Designing a helical binder for subunit F of an archaeal ATP synthase

The chemical problem at this site is how to cover a largely nonpolar surface made of both helix and strand. The target is A-type ATP synthase subunit F from Methanococcus maripaludis. Its aliphatic and aromatic side chains offer few hydrogen-bonding partners, and charged residues lie around the rim.

Target sequence: MRIGVVGDPDVVVGFRLAGLTDVYEVKSPEQAAKAIEELNNNSEIGLIITTERIGEQIRDSISGVKKIVVEVPDKNGPIVRENDPVKVLVRNAVGVDIK

The starting binder, a helical protein of 77 residues: SIVEALIPFAQAFAKVVIQVASGGDKEEVKEELNDFLEKVEEFLEEEEEEDEEEIEILQELQKWAKHLIETIEKMES

Predicted complex (target, then binder):
């Protein structure tokens, strides 16, 4: 029984470093939905890992899946998405902000 | 039960993998991976002989966590 992953290009890099081979790199909700369907139909896949962002984009597709689907937050990562206080994250780590 | 444990273990593993992808501190990542491995091992000792499929998934998570530690250690040289 294997683990399948559906993620953005940035996310899948880490899973490939870990050695996983059933990793689907997706760049659109349509691609994500197809990847989820393929993993759900694969009898060797027992668990699917994806991100909360992808899950929200294709919620209907995931709700129909019978296998365990794990959604991981990536809210820590997207600096662009952060409320301009991206510096807050850096500040927390190093305290570089002089204001 | 083993089914109830699959989700939090898979989440913990995936969060550490994402830390690696985001350029996380290698020492912190290795520490978390070793803690993860210990927790899975303890859980499997308590839940032996339940569903083989779920046990196999947990063992796959252990395999990938160990492999990731090895990969990180190679990058340090």
């Amino acid at each position: 029984m294997r683990i399948g992953v559906v993620g953005d290009p940035d996310v899948v890099v880490g899973f490939r470093l870990a050695g996983l081979t059933d990793v689907y790199e997706v760049k659109s909700p349509e691609q994500a939905a197809k990847a989820i369907e393929e993993l759900n139909n694969n009898s060797e896949i027992g668990l699917i890992i994806t991100t909360e962002r992808i899950g929200e984009q294709i919620r209907d597709s995931i709700s129909g899946v019978k296998k365990i689907v794990v959604e991981v937050p990536d809210k820590n990562g997207p600096i662009v998405r952060e409320n301009d206080p991206v510096k807050v994250l850096v500040r927390n780590a190093v305290g570089v902000d002089i204001k | 039960s083993i089914v109830e444990a699959l989700i939090p273990f898979a989440q913990a593993f995936a969060k550490v993998v994402i830390q690696v992808a985001s350029g996380g501190d290698k020492e912190e990542v290795k520490e978390e991976l070793n803690d993860f491995l210990e927790k899975v091992e303890e859980f499997l000792e308590e839940e032996e002989e339940e569903d083989e499929e779920e046990i196999e998934i947990l063992q796959e998570l252990q395999k990938w966590a160990k492999h990731l530690i090895e990969t990180i250690e190679k990058m340090e040289s």

The binder's first helix lies against target Phe15, Leu47, Val70 and Val72, while its third runs from target Met1 and Ile3 to Leu17 and Ala18. All structures and binding effects here are computed, and none has been tested experimentally. Each candidate is compared with the template, the best design up to that point, and mutations are always in the binder.

The first candidate has lysine in place of Leu6 and alanine in place of Ser22, and is predicted to stabilize the complex. Leu6 only grazes target Ile68, whereas the lysine lies against target Leu47, presumably using the hydrocarbon part of its chain. Ala22 comes just within reach of target Lys75, where the serine had no lasting contact. Either could be responsible, and both enter the template.

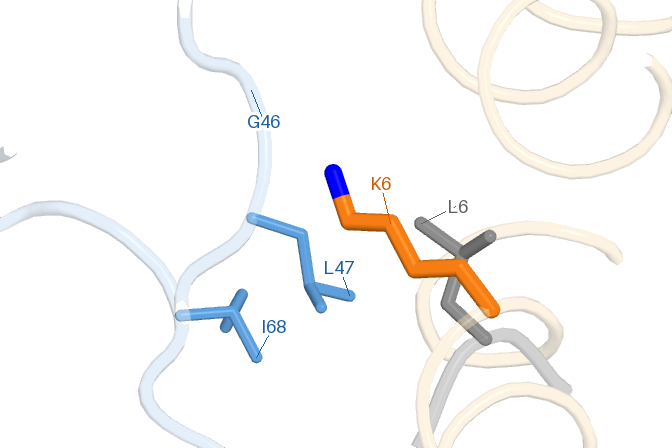
Lysine in place of Leu6 near target Gly46, Leu47 and Ile68, with the old side chain gray, the new one orange and target residues blue. Here and below, any dashes link polar atoms that lie close in one sampled model; the discussion ignores those that don't recur across predictions.

With alanine in place of Trp64, computed binding goes up. The tryptophan covers target Ala18, Gly19 and Leu20, while alanine merely brushes Ala18 and Leu20, and binder His67 loses its hydrogen bond to the backbone of target Ala18. The lost contacts do not explain a gain, though the indole may be too bulky for the helix to settle comfortably here. Ala64 is carried forward.

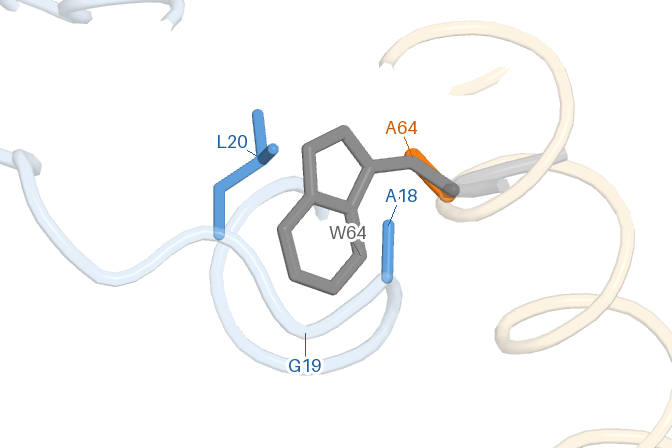
Alanine in place of Trp64, beside target Ala18, Gly19 and Leu20.

Alanine in place of Asp25 leaves predicted binding essentially unchanged. Neither side chain at this loop position keeps contact with the target, so the charge seems to matter little. The template retains aspartate.

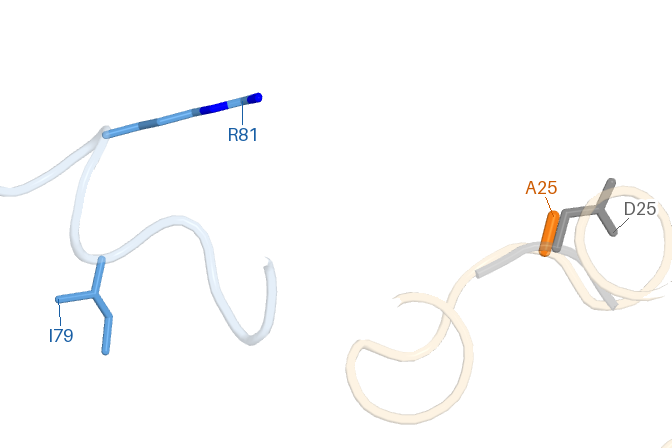
Alanine in place of Asp25, shown with target Ile79 and Arg81.

Next come valine in place of Ile18, lysine in place of Gln19 and glutamine in place of His67, together computed to be neutral. The shorter valine keeps target Asp74 but gives up Val11, position 19 stays clear of the target, and glutamine meets target Ala18 as histidine does. The binder shifts its pose without evident benefit, and the template stays.

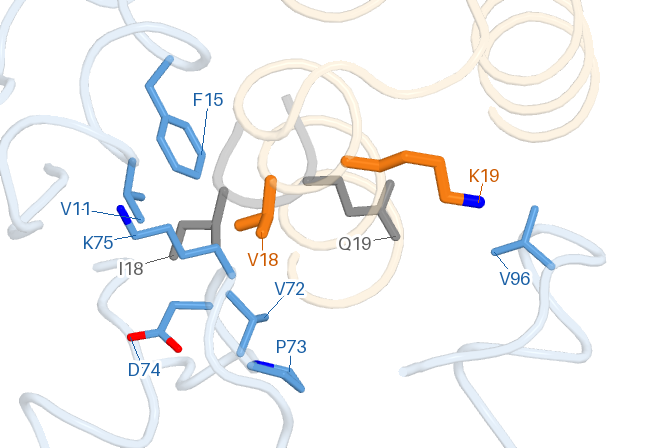
Valine in place of Ile18 and lysine in place of Gln19, with target residues including Val11, Asp74 and Lys75.

Valine in place of Lys6, paired with arginine in place of Lys15, is computed to be favorable. Valine keeps target Ile68 and releases Leu47, arginine rests on target Val72 as lysine does, and binder Ala14 loses target Ile49. A compact nonpolar residue may suit Ile68 better than a charged one, but the contacts offer no clear explanation. Both mutations join the template.

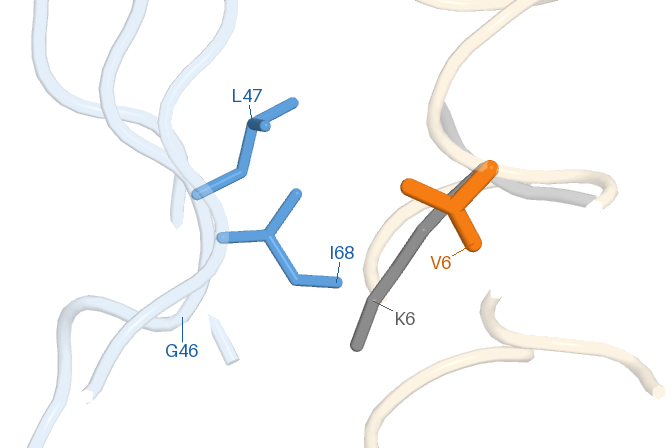
Valine in place of Lys6, near target Gly46, Leu47 and Ile68.

A candidate with methionine in place of Phe13, lysine in place of Arg15 and arginine in place of Ala64 is predicted to destabilize the complex. Methionine abandons the aromatic contact with target Phe15 and only skims Ala18, while lysine trades target Val72 for a glancing approach to Pro73. Arg64 covers target Ala18 through Leu20 and hydrogen-bonds to the backbone of Ala18 and Gly19. Those bonds may fail to repay the lost packing, or bulk at 64 may itself be costly. None is kept.

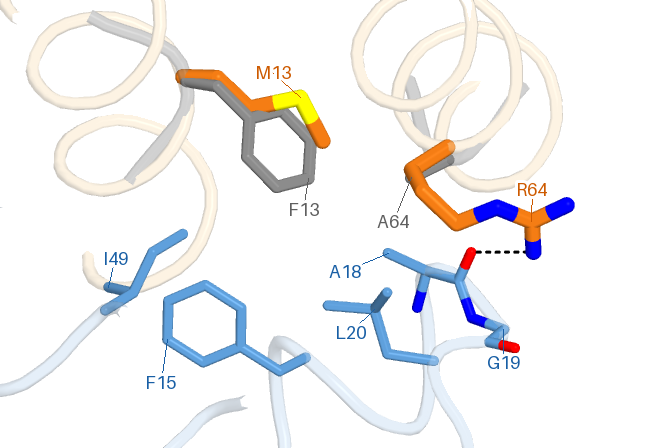
Arginine in place of Ala64 and methionine in place of Phe13, with target Phe15, Ala18, Gly19 and Leu20.

Lysine in place of Val3 makes no appreciable difference to computed binding. Valine has only a marginal contact with target Ile68 and lysine has none that persists, so little seems to be at stake. Val3 remains.

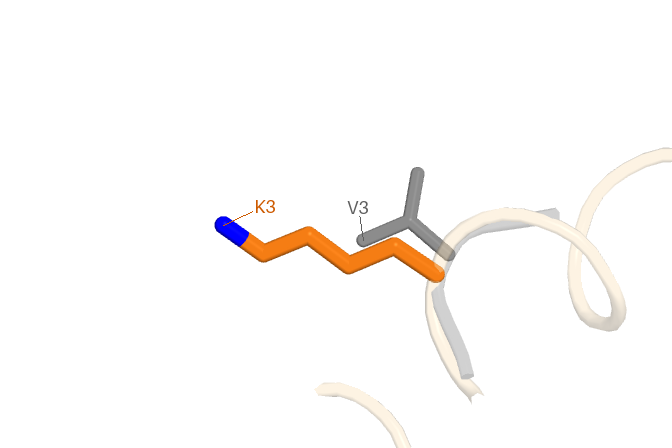
Lysine in place of Val3, with the old binder laid onto the new pose and no target residue close enough to draw.

With valine in place of Ile18, lysine in place of Glu42 and aspartate in place of Glu53, predicted binding holds level. The shortened residues at 18 and 53 still reach target Asp74 and Met1, respectively, and the charge reversal in the second helix is away from the interface. Binder Gln11 loses target Val72 with no apparent net cost. The template is unchanged.

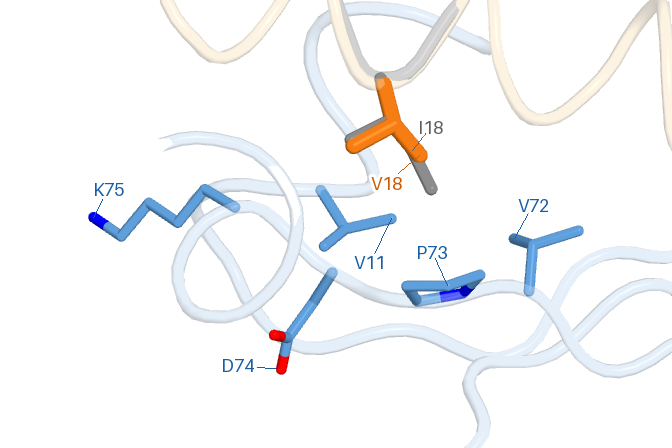
Valine in place of Ile18 near target Val11 and Asp74, with the old binder laid onto the new pose.

Computed binding goes up with valine in place of Ala21, leucine in place of Lys26 and glutamine in place of His67. Alanine hardly reaches target Asp10 and Gly14, whereas valine sits firmly against Asp10. Position 26 is off the interface before and after, and Gln67 keeps target Ala18 while dropping Gly19. The fuller contact at 21 is a plausible cause, though it is not isolated. This becomes the template.

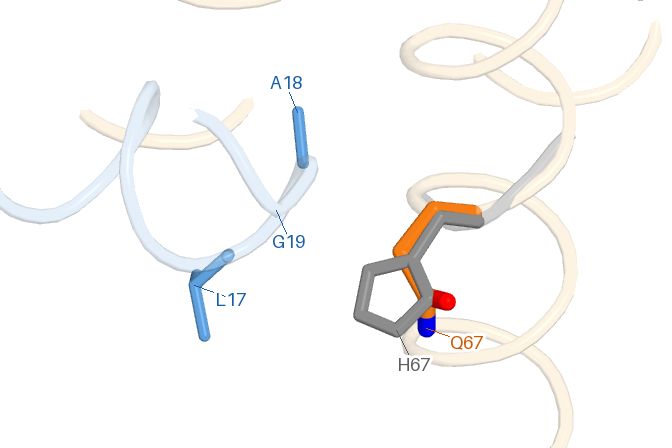
Glutamine in place of His67, beside target Leu17, Ala18 and Gly19.

Alanine in place of Gln11, serine in place of Ala64 and valine in place of Leu68 are together computed to be strongly unfavorable. Ala11 scarcely reaches target Val70 and Val72, both covered by glutamine, and Val68 keeps target Ala18 but loses Leu17. Serine exchanges target Leu20 for contact with Ala18 and a hydrogen bond to its backbone. Binder Ala14 gains target Ile49, but Ala10 loses target Val70 and Thr71 loses its bond to the target Leu17 backbone. Both helices appear to loosen their hold, and the candidate is dropped.

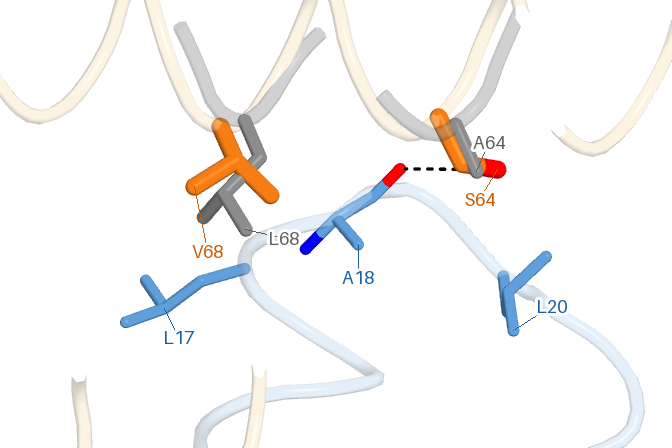
Valine in place of Leu68 and serine in place of Ala64, with target Leu17, Ala18 and Leu20.

Isoleucine in place of Val21, with phenylalanine in place of Ile57, is predicted to destabilize the complex greatly. Each extends its reach: Ile21 adds target Val11 and Gly14 to Asp10, and Phe57 adds target Met1 to Gly46 and Leu47. Although binder Val3 gains target Ile68, binder Val6, Glu53 and Ala64 lose target Ile68, Met1 and Leu20, respectively. The added bulk may be displacing other parts of the interface. The template stands.

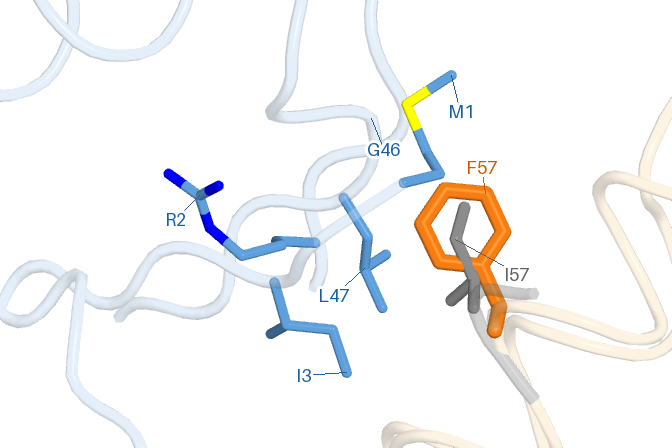
Phenylalanine in place of Ile57, with target Met1, Ile3, Gly46 and Leu47.

For tyrosine in place of Phe13 and phenylalanine in place of Ala22, computed binding goes down sharply. Tyrosine preserves the contact with target Phe15 but brings a hydroxyl to a nonpolar patch. Phe22 presses against target Asp10, Asp74 and Lys75, where alanine only grazed Lys75, and may shield these charges from water. Binder Ala64 also loses target Leu20. The causes cannot be separated, and neither mutation is kept.

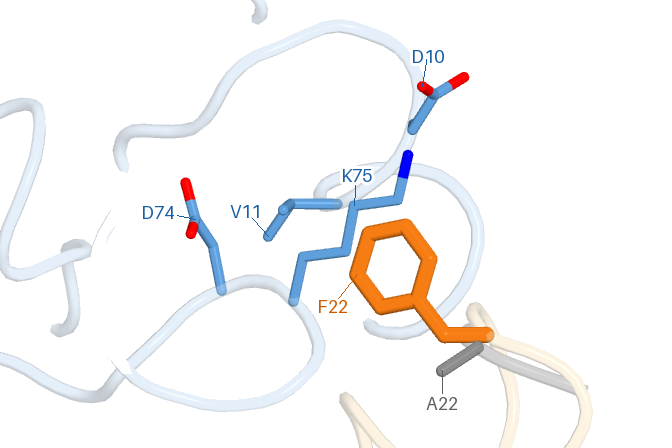
Phenylalanine in place of Ala22, among target Asp10, Val11, Asp74 and Lys75.

Threonine in place of Gln11 and alanine in place of Leu68 are computed to be unfavorable. Threonine makes only faint contact with target Val70 and Val72, and Ala68 holds target Ala18 but falls short of Leu17. New contacts from binder Ala14 to target Ile49, and from binder Ile18 to target Phe15 and Val72, apparently do not compensate. Length again seems useful at 11, 68 or both, and the template keeps its residues.

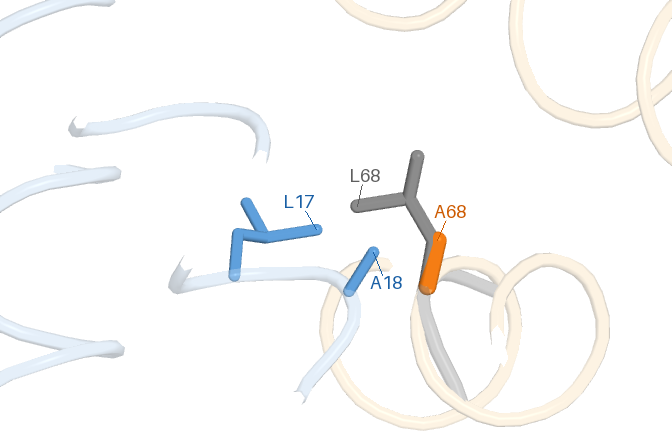
Alanine in place of Leu68 beside target Leu17 and Ala18, with the old binder laid onto the new pose.

The combination of leucine in place of Ala14, alanine in place of Val17 and lysine in place of Glu53 is predicted to destabilize the complex severely. No reliable binding arrangement emerges, so the new contacts are unknown. In the template, Ala14 fits against target Phe15 and Val72, Val17 against target Gly14 and Phe15, and Glu53 against target Met1. Crowding at 14, a gap at 17 or the reversed charge could each contribute. The candidate is set aside.

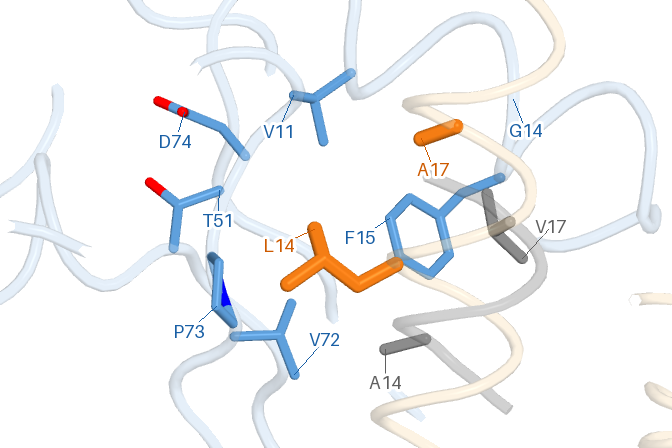
Leucine in place of Ala14 and alanine in place of Val17, laid onto the earlier pose near target Gly14, Phe15 and Val72.

Isoleucine in place of Pro8, phenylalanine in place of Val20 and aspartate in place of Glu53 are predicted to stabilize the complex. Valine just brushes target Leu17, but the ring lies across both Leu17 and Gly14, whose lack of a side chain probably leaves room for it. Position 8 stays off the target, though removing proline may steady the helix. Asp53 keeps target Met1, and binder Val3 gains target Ile68. All three pass into the template, with the credit unresolved.

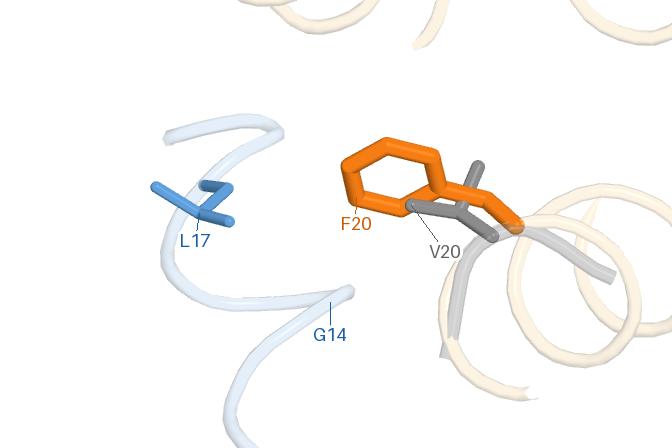
Phenylalanine in place of Val20 beside target Gly14 and Leu17, with the old binder laid onto the new pose.

With isoleucine in place of Ala10, glutamate in place of Lys39 and phenylalanine in place of Ile57, computed binding goes down steeply. Ile10 adds target Ile49 to Leu47 and Val70, Phe57 adds target Ile3 to Met1, Gly46 and Leu47, and position 39 newly reaches target Val90. The pose shifts: binder Glu60 hydrogen-bonds to the target Ile3 backbone and Ala64 gains target Ala18, but binder Val3 and Val6 leave target Ile68 and Gln11 leaves target Val72. Overfilling around target Leu47 is a likely cause, and the template is retained.

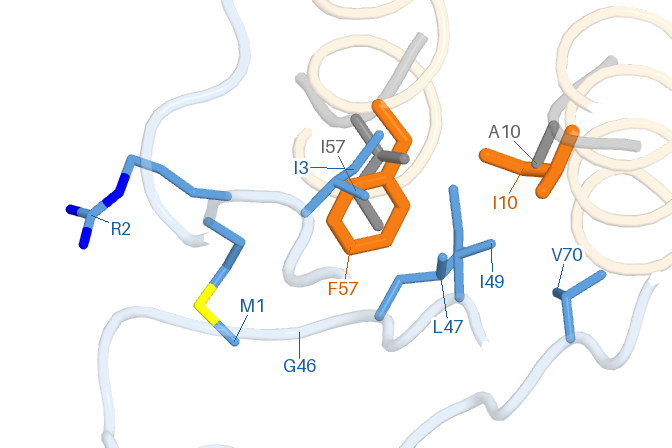
Phenylalanine in place of Ile57 and isoleucine in place of Ala10, with target Ile3, Leu47, Ile49 and Val70.

The best design overall is the template that acquires Ile8, Phe20 and Asp53. It has a confidently modeled interface and is predicted to bind far better than the start.

Final sequence: SIVEAVIIFAQAFARVVIQFVAGGDLEEVKEELNDFLEKVEEFLEEEEEEDEDEIEILQELQKAAKQLIETIEKMES

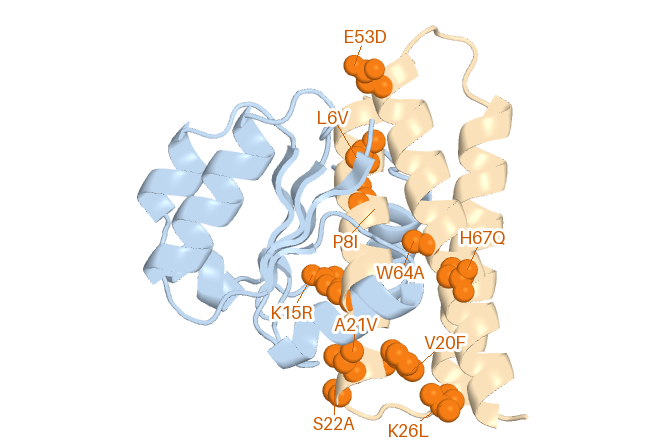
The final complex, with the target pale blue, the binder pale orange and side chains that differ from the start as orange spheres.

The predictions favor a closely fitted, mostly nonpolar interface carried by the binder's first and third helices, although most mutations are judged only in combination. The first helix does well with valine at 6 against target Ile68, small alanines at 10 and 14 against the strands, and the longer Gln11 and Arg15 reaching target Val72. Binder Phe13 and Val17 cover target Phe15, and an aromatic ring at 20 spans target Gly14 and Leu17. On the third helix, the favored residues are isoleucine at 57 against target Leu47, leucine at 61 against target Ile3, alanine at 64 beside target Leu20 and leucine at 68 against target Leu17. Binder Glu56 and Thr71 add hydrogen bonds to the target backbone.

The predictions argue against tryptophan at 64 and, less directly, against enlarging 10 or 14, placing phenylalanine at 22 or 57, or shortening 11 and 68. Extra contacts and hydrogen bonds are not favored when they come at the expense of the existing fit.